A surface made largely of β-strands poses a mixed chemical problem: small nonpolar side chains lie among acidic and basic ones, and a binder must cover the former without stranding the latter away from water. The site here belongs to a 4-vinyl reductase 4VR domain-containing protein from a Candidatus Woesearchaeota archaeon, and the binder is a helical miniprotein of 73 residues. All structures and binding effects are computed predictions, with no experimental measurement behind them.

Target sequence: MLSAFLKKLLFARQLFMTDGKIEILGKKQIMLPSDIVVALQSLDEKRYYSVVKEGIHSNLTDYAKRIGATNEGMLKVTEEIFETFGLGKPEIIVLDQKKKSAVVRFHAPPIAEACMENKFKECILLPAALAGMFSFLFNKDVDCASVACNTKGALCEYVVK

Starting binder: GYEELIDEEFEKFVRENDLDEIDLYVVIFARDFMKQKLREAKSEEERREVFEEFLRFLRNYGEFLRKVKAKEN

Backbone model:
């Protein structure tokens, strides 16, 4: 079953899967198991964080240009992209546009299981992706810290400033 | 007990740091999250681990706030 967002992309010819290629909103994609993507953080966590943050920011910039949306108008689309790409469904608990800060919660994010399998104390992927997302949305370099994460249940909360 | 120690460290952190409204929400949430984990713990070792996790959070969040402040200047 496809989400309403994915159906919309298919209908608008913004999702292609043919000839061994995957393309969403004009950007080429690859599908990898989440445990592979998460495990890469063990090579260099600081480098992993910055690469993911910068990559998310850059890709959202391109998506906004393709859609013709402002950075601020991209909030809902970005939430759909996170969900579509398997990063989880973000729930914005607090959004302060004046101070350029936010609190974001995830319920049962797929990345939590991958982190448990690799026995990481902290998963870097989500904080890095959120930092990129909100740096784009706020048009200001912000970072993200983990507040709490219970991989069992699985509630993860992050702060962006 | 460990709940009292968590409250003591929470109050110390709030006194020693310049917390805005979001920061206070974040640290309160973490405090309550850890207290819930204490109530679910089945051994003294698990309770100690929860307390150590809270201390780790406070240290890490303090460092995060210092980096945020440095970027604003």
């Amino acid at each position: 079953m496809l989400s309403a967002f994915l159906k919309k992309l298919l209908f608008a010819r913004q999702l292609f899967m043919t000839d061994g290629k995957i393309e969403i909103l004009g950007k080429k994609q690859i599908m990898l198991p989440s445990d592979i993507v998460v495990a890469l953080q063990s090579l260099d966590e600081k480098r992993y964080y910055s690469v993911v943050k910068e990559g998310i920011h850059s890709n959202l910039t391109d998506y906004a240009k393709r859609i013709g949306a402002t950075n601020e108008g991209m909030l809902k689309v970005t939430e759909e992209i996170f969900e579509t790409f398997g990063l989880g469904k973000p729930e914005i608990i607090v959004l302060d546009q004046k101070k350029k800060s936010a609190v974001v919660r995830f319920h049962a994010p797929p990345i939590a299981e991958a982190c448990m399998e690799n026995k990481f104390k902290e998963c870097i992927l989500l904080p890095a992706a959120l930092a990129g997302m909100f740096s784009f949305l706020f048009n200001k370099d912000v970072d993200c810290a983990s507040v709490a994460c219970n991989t069992k249940g699985a509630l993860c909360e992050y702060v962006v400033k | 007990g460990y709940e009292e120690l968590i409250d003591e460290e929470f109050e110390k952190f709030v006194r020693e740091n310049d917390l805005d409204e979001i920061d206070l929400y974040v640290v309160i949430f973490a405090r309550d999250f850890m207290k819930q984990k204490l109530r679910e713990a089945k051994s003294e070792e698990e309770r100690r681990e929860v307390f150590e996790e809270f201390l780790r959070f406070l240290r890490n969040y303090g460092e995060f706030l210092r980096k945020v402040k440095a970027k604003e200047n």

Each candidate is built on and compared with the reference, the best design so far. Substitutions are always in the binder, and residues numbered above 73 are always the target's.

## Candidate 1: A30L+F64W

In the starting design, Ala30 on helix 2 grazes target Val147, while Phe64 on helix 3 lies across Asp143, Cys144, Ala145 and Lys161. The double variant may well bind far less tightly than the reference. It yields no reliable bound structure. Both side chains grow, so crowding is plausible, but their effects cannot be separated.

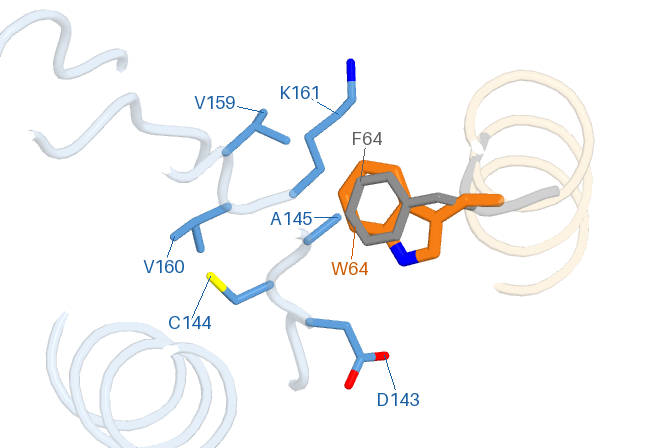
F64W near target Asp143, Cys144, Ala145 and Lys161, with the old side chain in gray, the new one in orange and target residues in blue. Each close-up shows one of several predicted models, with close polar atoms joined by dashes; the text follows the consensus of the predictions, so the two can differ.

## Candidate 2: F57Y

Phe57, on helix 3, rests against target Val147. The binder carrying F57Y is predicted to underperform the reference. Tyr57 keeps that contact, and binder Phe29 even gains one with Ala148, so the contacts do not explain the loss. The added hydroxyl may be poorly suited to a nonpolar neighbour.

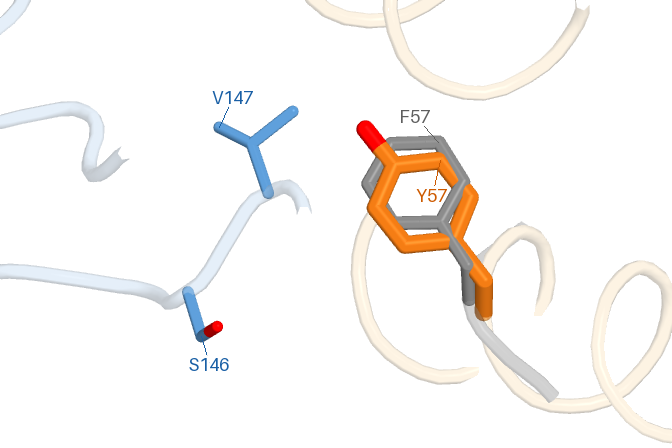
F57Y beside target Ser146 and Val147.

## Candidate 3: A30R

Ala30 offers target Val147 only a glancing methyl contact. With arginine in its place, modelled binding is stronger, and A30R enters the reference. Arg30 hydrogen-bonds to the backbone of Val147. Binder Tyr25 now packs against and hydrogen-bonds to Glu157, and Phe29 reaches Ala148, although Ile22 leaves Ser101. A long donor side chain probably satisfies an exposed carbonyl of the strand and helps seat helix 2.

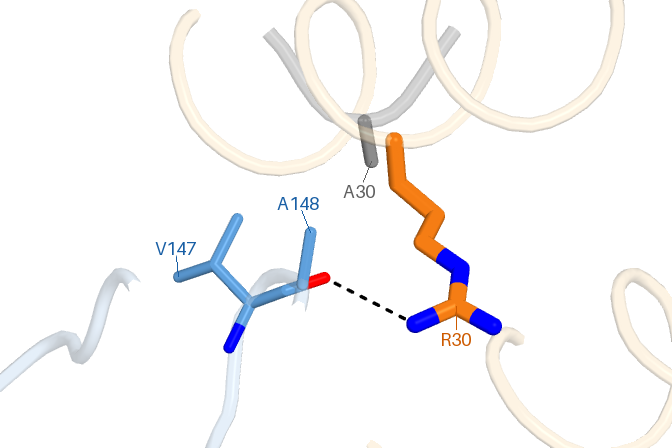
A30R beside target Val147 and Ala148.

## Candidate 4: F29L

Phe29, on helix 2, covers target Val147, Ala148 and Glu157. The prediction for F29L, in short, is much worse binding. Leu29 retains Val147 and Glu157 but not Ala148, and binder Tyr25 loses its hydrogen bonds to Arg105 and Glu157. In this background, the ring may help hold Tyr25 in position.

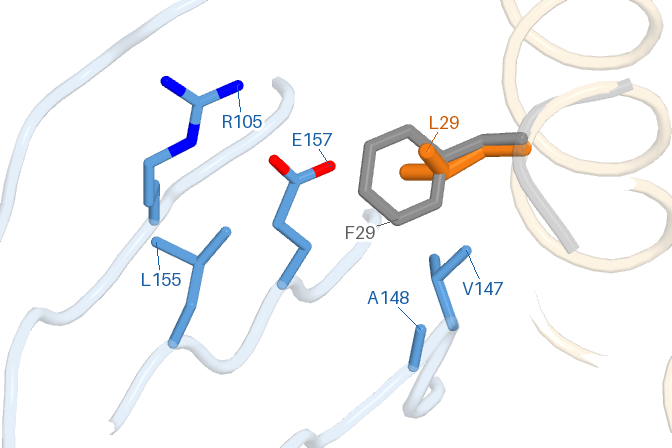
F29L among target Arg105, Val147, Ala148, Leu155 and Glu157.

## Candidate 5: D20N+F33Q

Asp20, in a binder loop, forms a salt bridge with target Lys161, and Phe33 on helix 2 contacts Ala148 and Asn150. This variant is expected to lose a great deal of affinity. No dependable binding mode emerges. Removing a charge and an aromatic surface at opposite ends of the interface could each be costly.

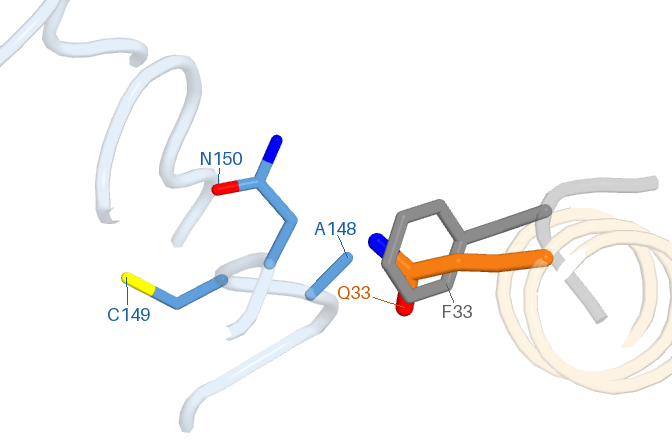
F33Q near target Ala148, Cys149 and Asn150.

## Candidate 6: Y25R+L65I

Tyr25, on helix 2, lies against target Val103 and Glu157 and hydrogen-bonds to Arg105 and Glu157. Leu65, on helix 3, only brushes Lys161. As a result of the two substitutions, predicted affinity decreases. Arg25 sits near the like-charged Arg105 with no compensating salt bridge, and Ile65 has no persistent target contact. Uncompensated repulsion may contribute, as may placing a β-branched residue in a helix.

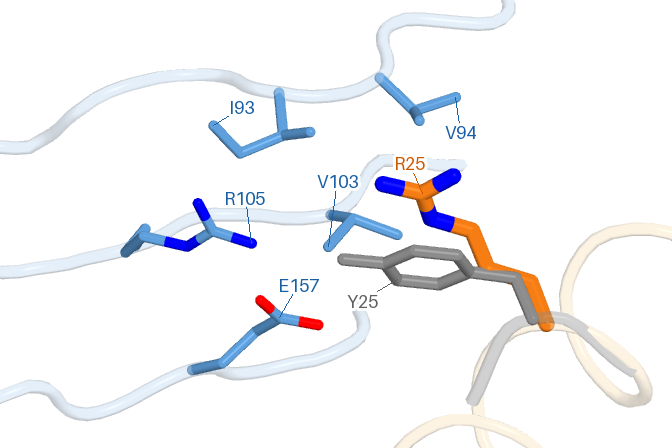
Y25R among target Val103, Arg105 and Glu157.

## Candidate 7: R30L

Arg30 donates a hydrogen bond to the backbone of target Val147. Taken alone, R30L may well bind far less tightly than the reference. Leu30 makes only marginal contact with Val147 and Ala148. Binder Tyr25 loses Glu157 and Phe29 loses Ala148, while Ile22 returns to Ser101. This reversal of the changes in candidate 3 suggests that position 30 needs a donor rather than mere bulk.

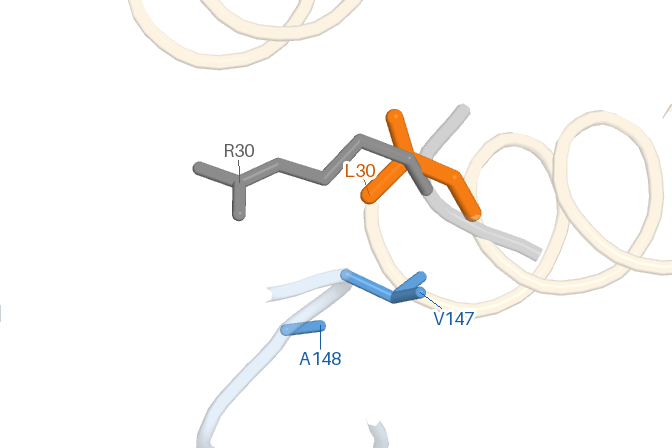
R30L beside target Val147 and Ala148.

## Candidate 8: Y25R+V26A

Tyr25 spans target Val103, Arg105 and Glu157, and its neighbour Val26 contacts Val147 and Val159. The binder carrying both substitutions is predicted to outperform the reference, and replaces it. Arg25 is again near Arg105 but now forms a salt bridge with Glu157, while Ala26 keeps only Val147. Binder Ile22 gains Val103, Tyr61 moves from Val159 to Ala145, and Phe64 picks up Val159. The contrast with candidate 6 suggests that the smaller residue at 26 lets the helices settle so that Arg25 finds its partner, although that candidate also carried L65I.

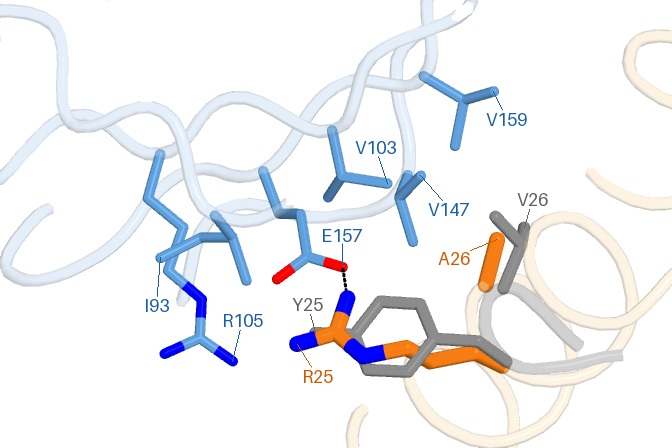
Y25R+V26A among target Val103, Arg105, Val147, Glu157 and Val159.

## Candidate 9: L24P+R25D+F33M

On helix 2, Leu24 has no lasting target contact, Arg25 pairs with Glu157, and Phe33 covers Ala148, Cys149 and Asn150. The triple variant binds much more weakly in the model. Neither Pro24 nor Asp25 engages the target, and Met33 loses Cys149, although binder Glu21 gains a salt bridge with Lys99. Helix distortion by proline, the lost Glu157 pairing and the missing ring are all possible causes.

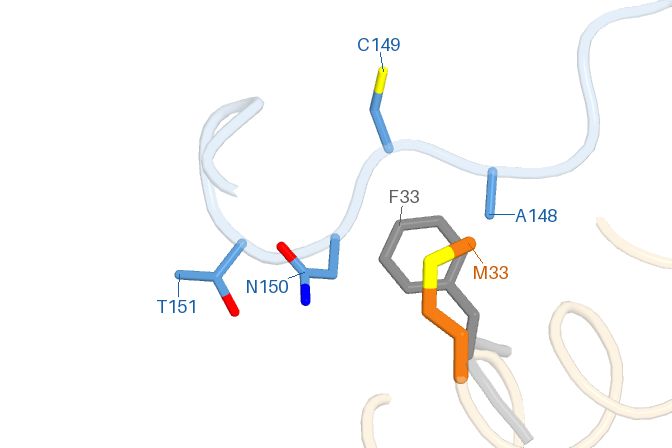
F33M beside target Ala148, Cys149 and Asn150.

## Candidate 10: D23Y

Asp23, on helix 2, lies against target Lys161 and forms a salt bridge with it. For D23Y, the forecast is much worse binding. Tyr23 contacts Val159 and Lys161 but cannot pair with the charge, and the bridge from binder Asp20 disappears too. Extra packing seems a poor substitute for carboxylates around this lysine.

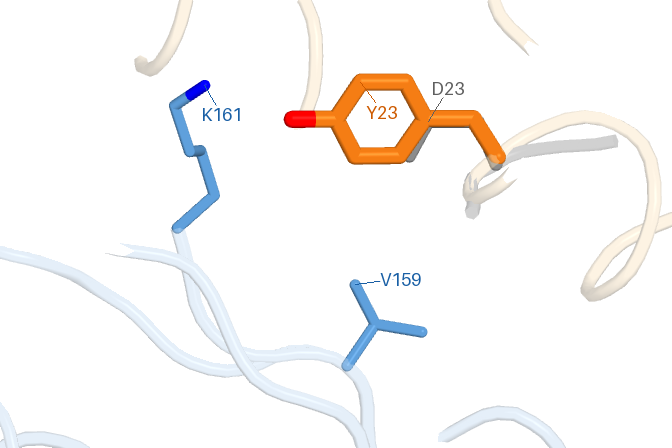
D23Y beside target Val159 and Lys161.

## Candidate 11: F29Y+F64I

Phe29 touches target Val147, Ala148, Leu155 and Glu157, while Phe64 spans Asp143 to Ala145, Val159 and Lys161. The variant is expected to keep roughly the affinity of the reference, which stays in place. Tyr29 loses Leu155, Ile64 retains only Asp143 and Ala145, and binder Phe57 leaves Val147. New polar contacts may offset these losses: Arg30 reaches Glu122 and the Ser146 backbone, and binder Glu49 pairs with Lys121.

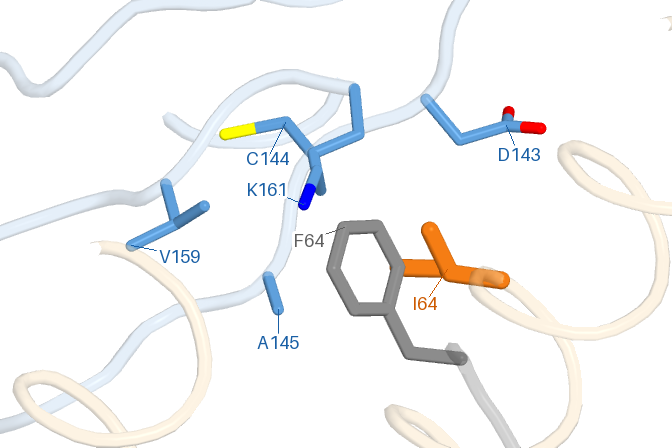
F64I near target Asp143, Cys144, Ala145, Val159 and Lys161.

## Candidate 12: E40R

Glu40, on helix 2, makes no stable contact with the target. With E40R, predicted affinity holds, and the substitution is not retained. Arg40 is likewise unengaged, which probably explains why reversing the charge matters so little.

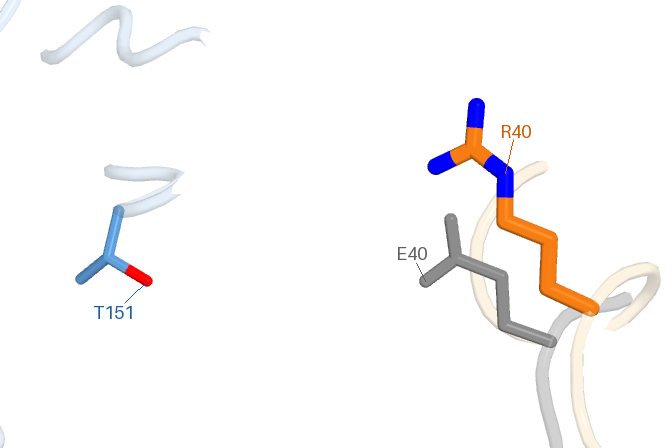
E40R with target Thr151.

## Candidate 13: F29P

Phe29 lies over target Val147, Ala148, Leu155 and Glu157. On its own, F29P may well bind far less tightly than the reference. Pro29 makes no sustained contact, and binder Phe33 loses Ala148 and Asn150. Arg25 gains Val94 and Tyr61 gains Val147, apparently to little effect. Proline lacks a backbone NH and probably distorts helix 2 in the middle of its binding face.

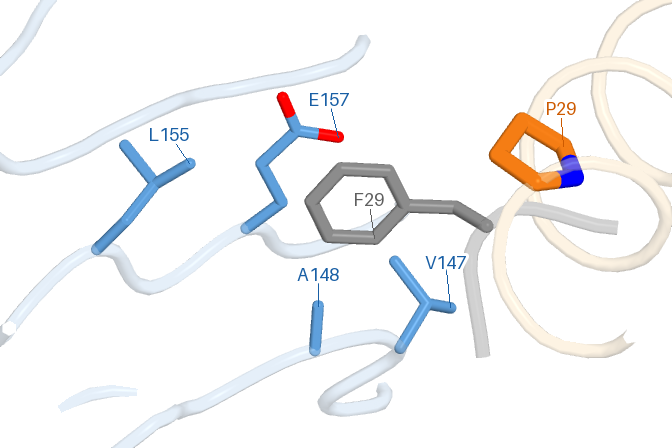
F29P near target Val147, Ala148, Leu155 and Glu157.

## Candidate 14: F33L+Y61E

Phe33 covers target Ala148 to Asn150, and Tyr61 on helix 3 rests on Ala145. The binder carrying this pair is computed to underperform the reference. Leu33 reaches only Asn150, and Glu61 scarcely meets Ala145. Both substitutions remove aromatic cover from small side chains, so either could be responsible.

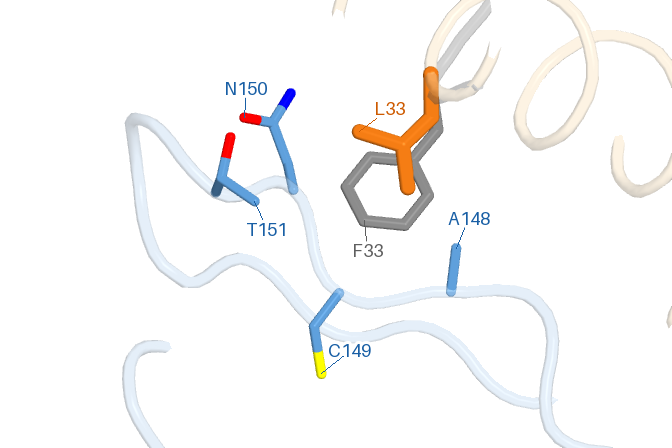
F33L beside target Ala148, Cys149 and Asn150.

## Candidate 15: D20E

The loop residue Asp20 pairs with target Lys161. The D20E variant binds about as strongly as the reference in the model and is not carried forward. Glu20 preserves the salt bridge, suggesting that charge matters more here than side-chain length.

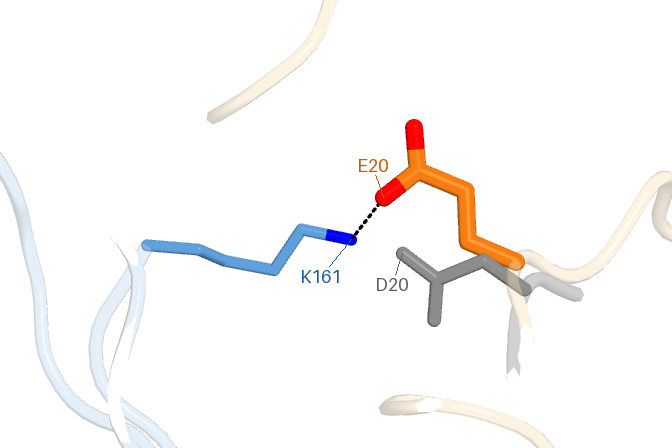
D20E beside target Lys161.

## Candidate 16: F29L+M34Q+K67R

Phe29 contacts target Val147, Ala148, Leu155 and Glu157. Met34 on helix 2 has no regular target contact, and Lys67 on helix 3 forms a salt bridge with Asp143. The short answer is likely better binding, and all three substitutions join the reference. Leu29 keeps Val147 and Glu157, neither Gln34 nor Arg67 engages the target, and Arg30 now packs against Ala148. The contacts do not readily explain the gain, and no single substitution can be credited. F29L may be tolerated here, unlike in candidate 4, because there is no longer a Tyr25 to support.

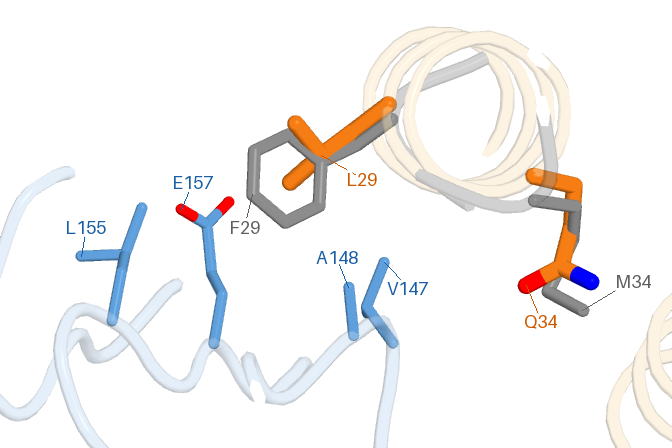
F29L+M34Q near target Val147, Ala148, Leu155 and Glu157.

## Candidate 17: F64I

Phe64 extends over target Asp143, Cys144, Ala145, Val159 and Lys161. The F64I variant is expected to lose affinity. As in candidate 11, Ile64 keeps only Asp143 and Ala145, and binder Phe57 leaves Val147. Asn60 also loses its hydrogen bond to Glu122, and Arg30 its packing against Ala148. New contacts (Arg30 with the Ser146 backbone, Tyr61 with Val159, Lys71 with Asp141) apparently do not make up for the smaller side chain this time.

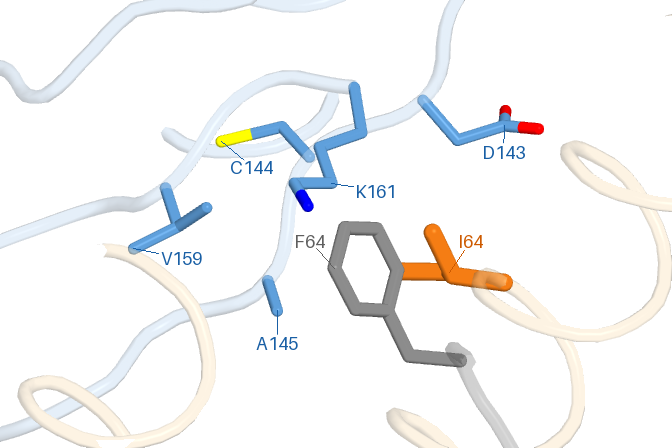
F64I among target Asp143, Cys144, Ala145, Val159 and Lys161.

## What the predictions favor

The best design is candidate 16, which carries Y25R+V26A+F29L+A30R+M34Q+K67R. It has a confidently modelled interface and is predicted to bind far better than the starting design.

Final binder: GYEELIDEEFEKFVRENDLDEIDLRAVILRRDFQKQKLREAKSEEERREVFEEFLRFLRNYGEFLRRVKAKEN

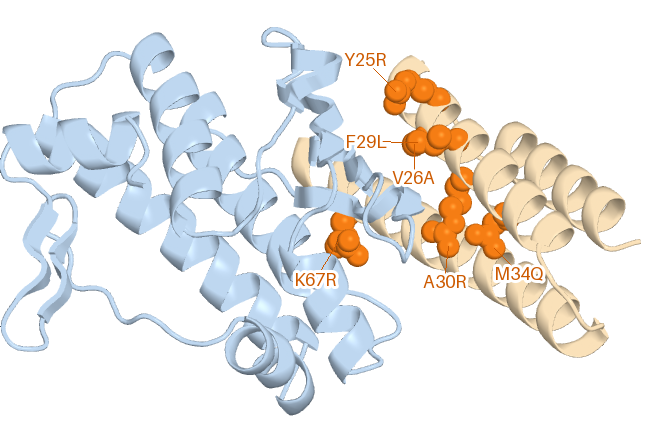
The final complex, with the target in pale blue, the binder in pale orange and side chains that differ from the start as orange spheres.

The predictions favor polar anchors around a nonpolar centre. Binder position 30 is best served by arginine, which hydrogen-bonds to the target's Val147 backbone. Positions 20 and 23 call for carboxylates facing Lys161, with aspartate or glutamate acceptable at 20. Arginine at 25 is favored when it reaches Glu157, as it does alongside alanine at 26.

For packing, the models favor phenylalanine at 57 against Val147 and at 64 across Asp143 to Ala145, Val159 and Lys161. Phe33 over Ala148 and Asn150 and Tyr61 over Ala145 also appear worth keeping, although neither is varied alone. Position 29 needs a sizeable hydrophobic side chain, with leucine suitable only in some backgrounds.

The predictions argue against proline in the binding stretch of helix 2, leucine at 30, tyrosine at 57, removal of the acids near Lys161, and an unpaired positive charge beside Arg105.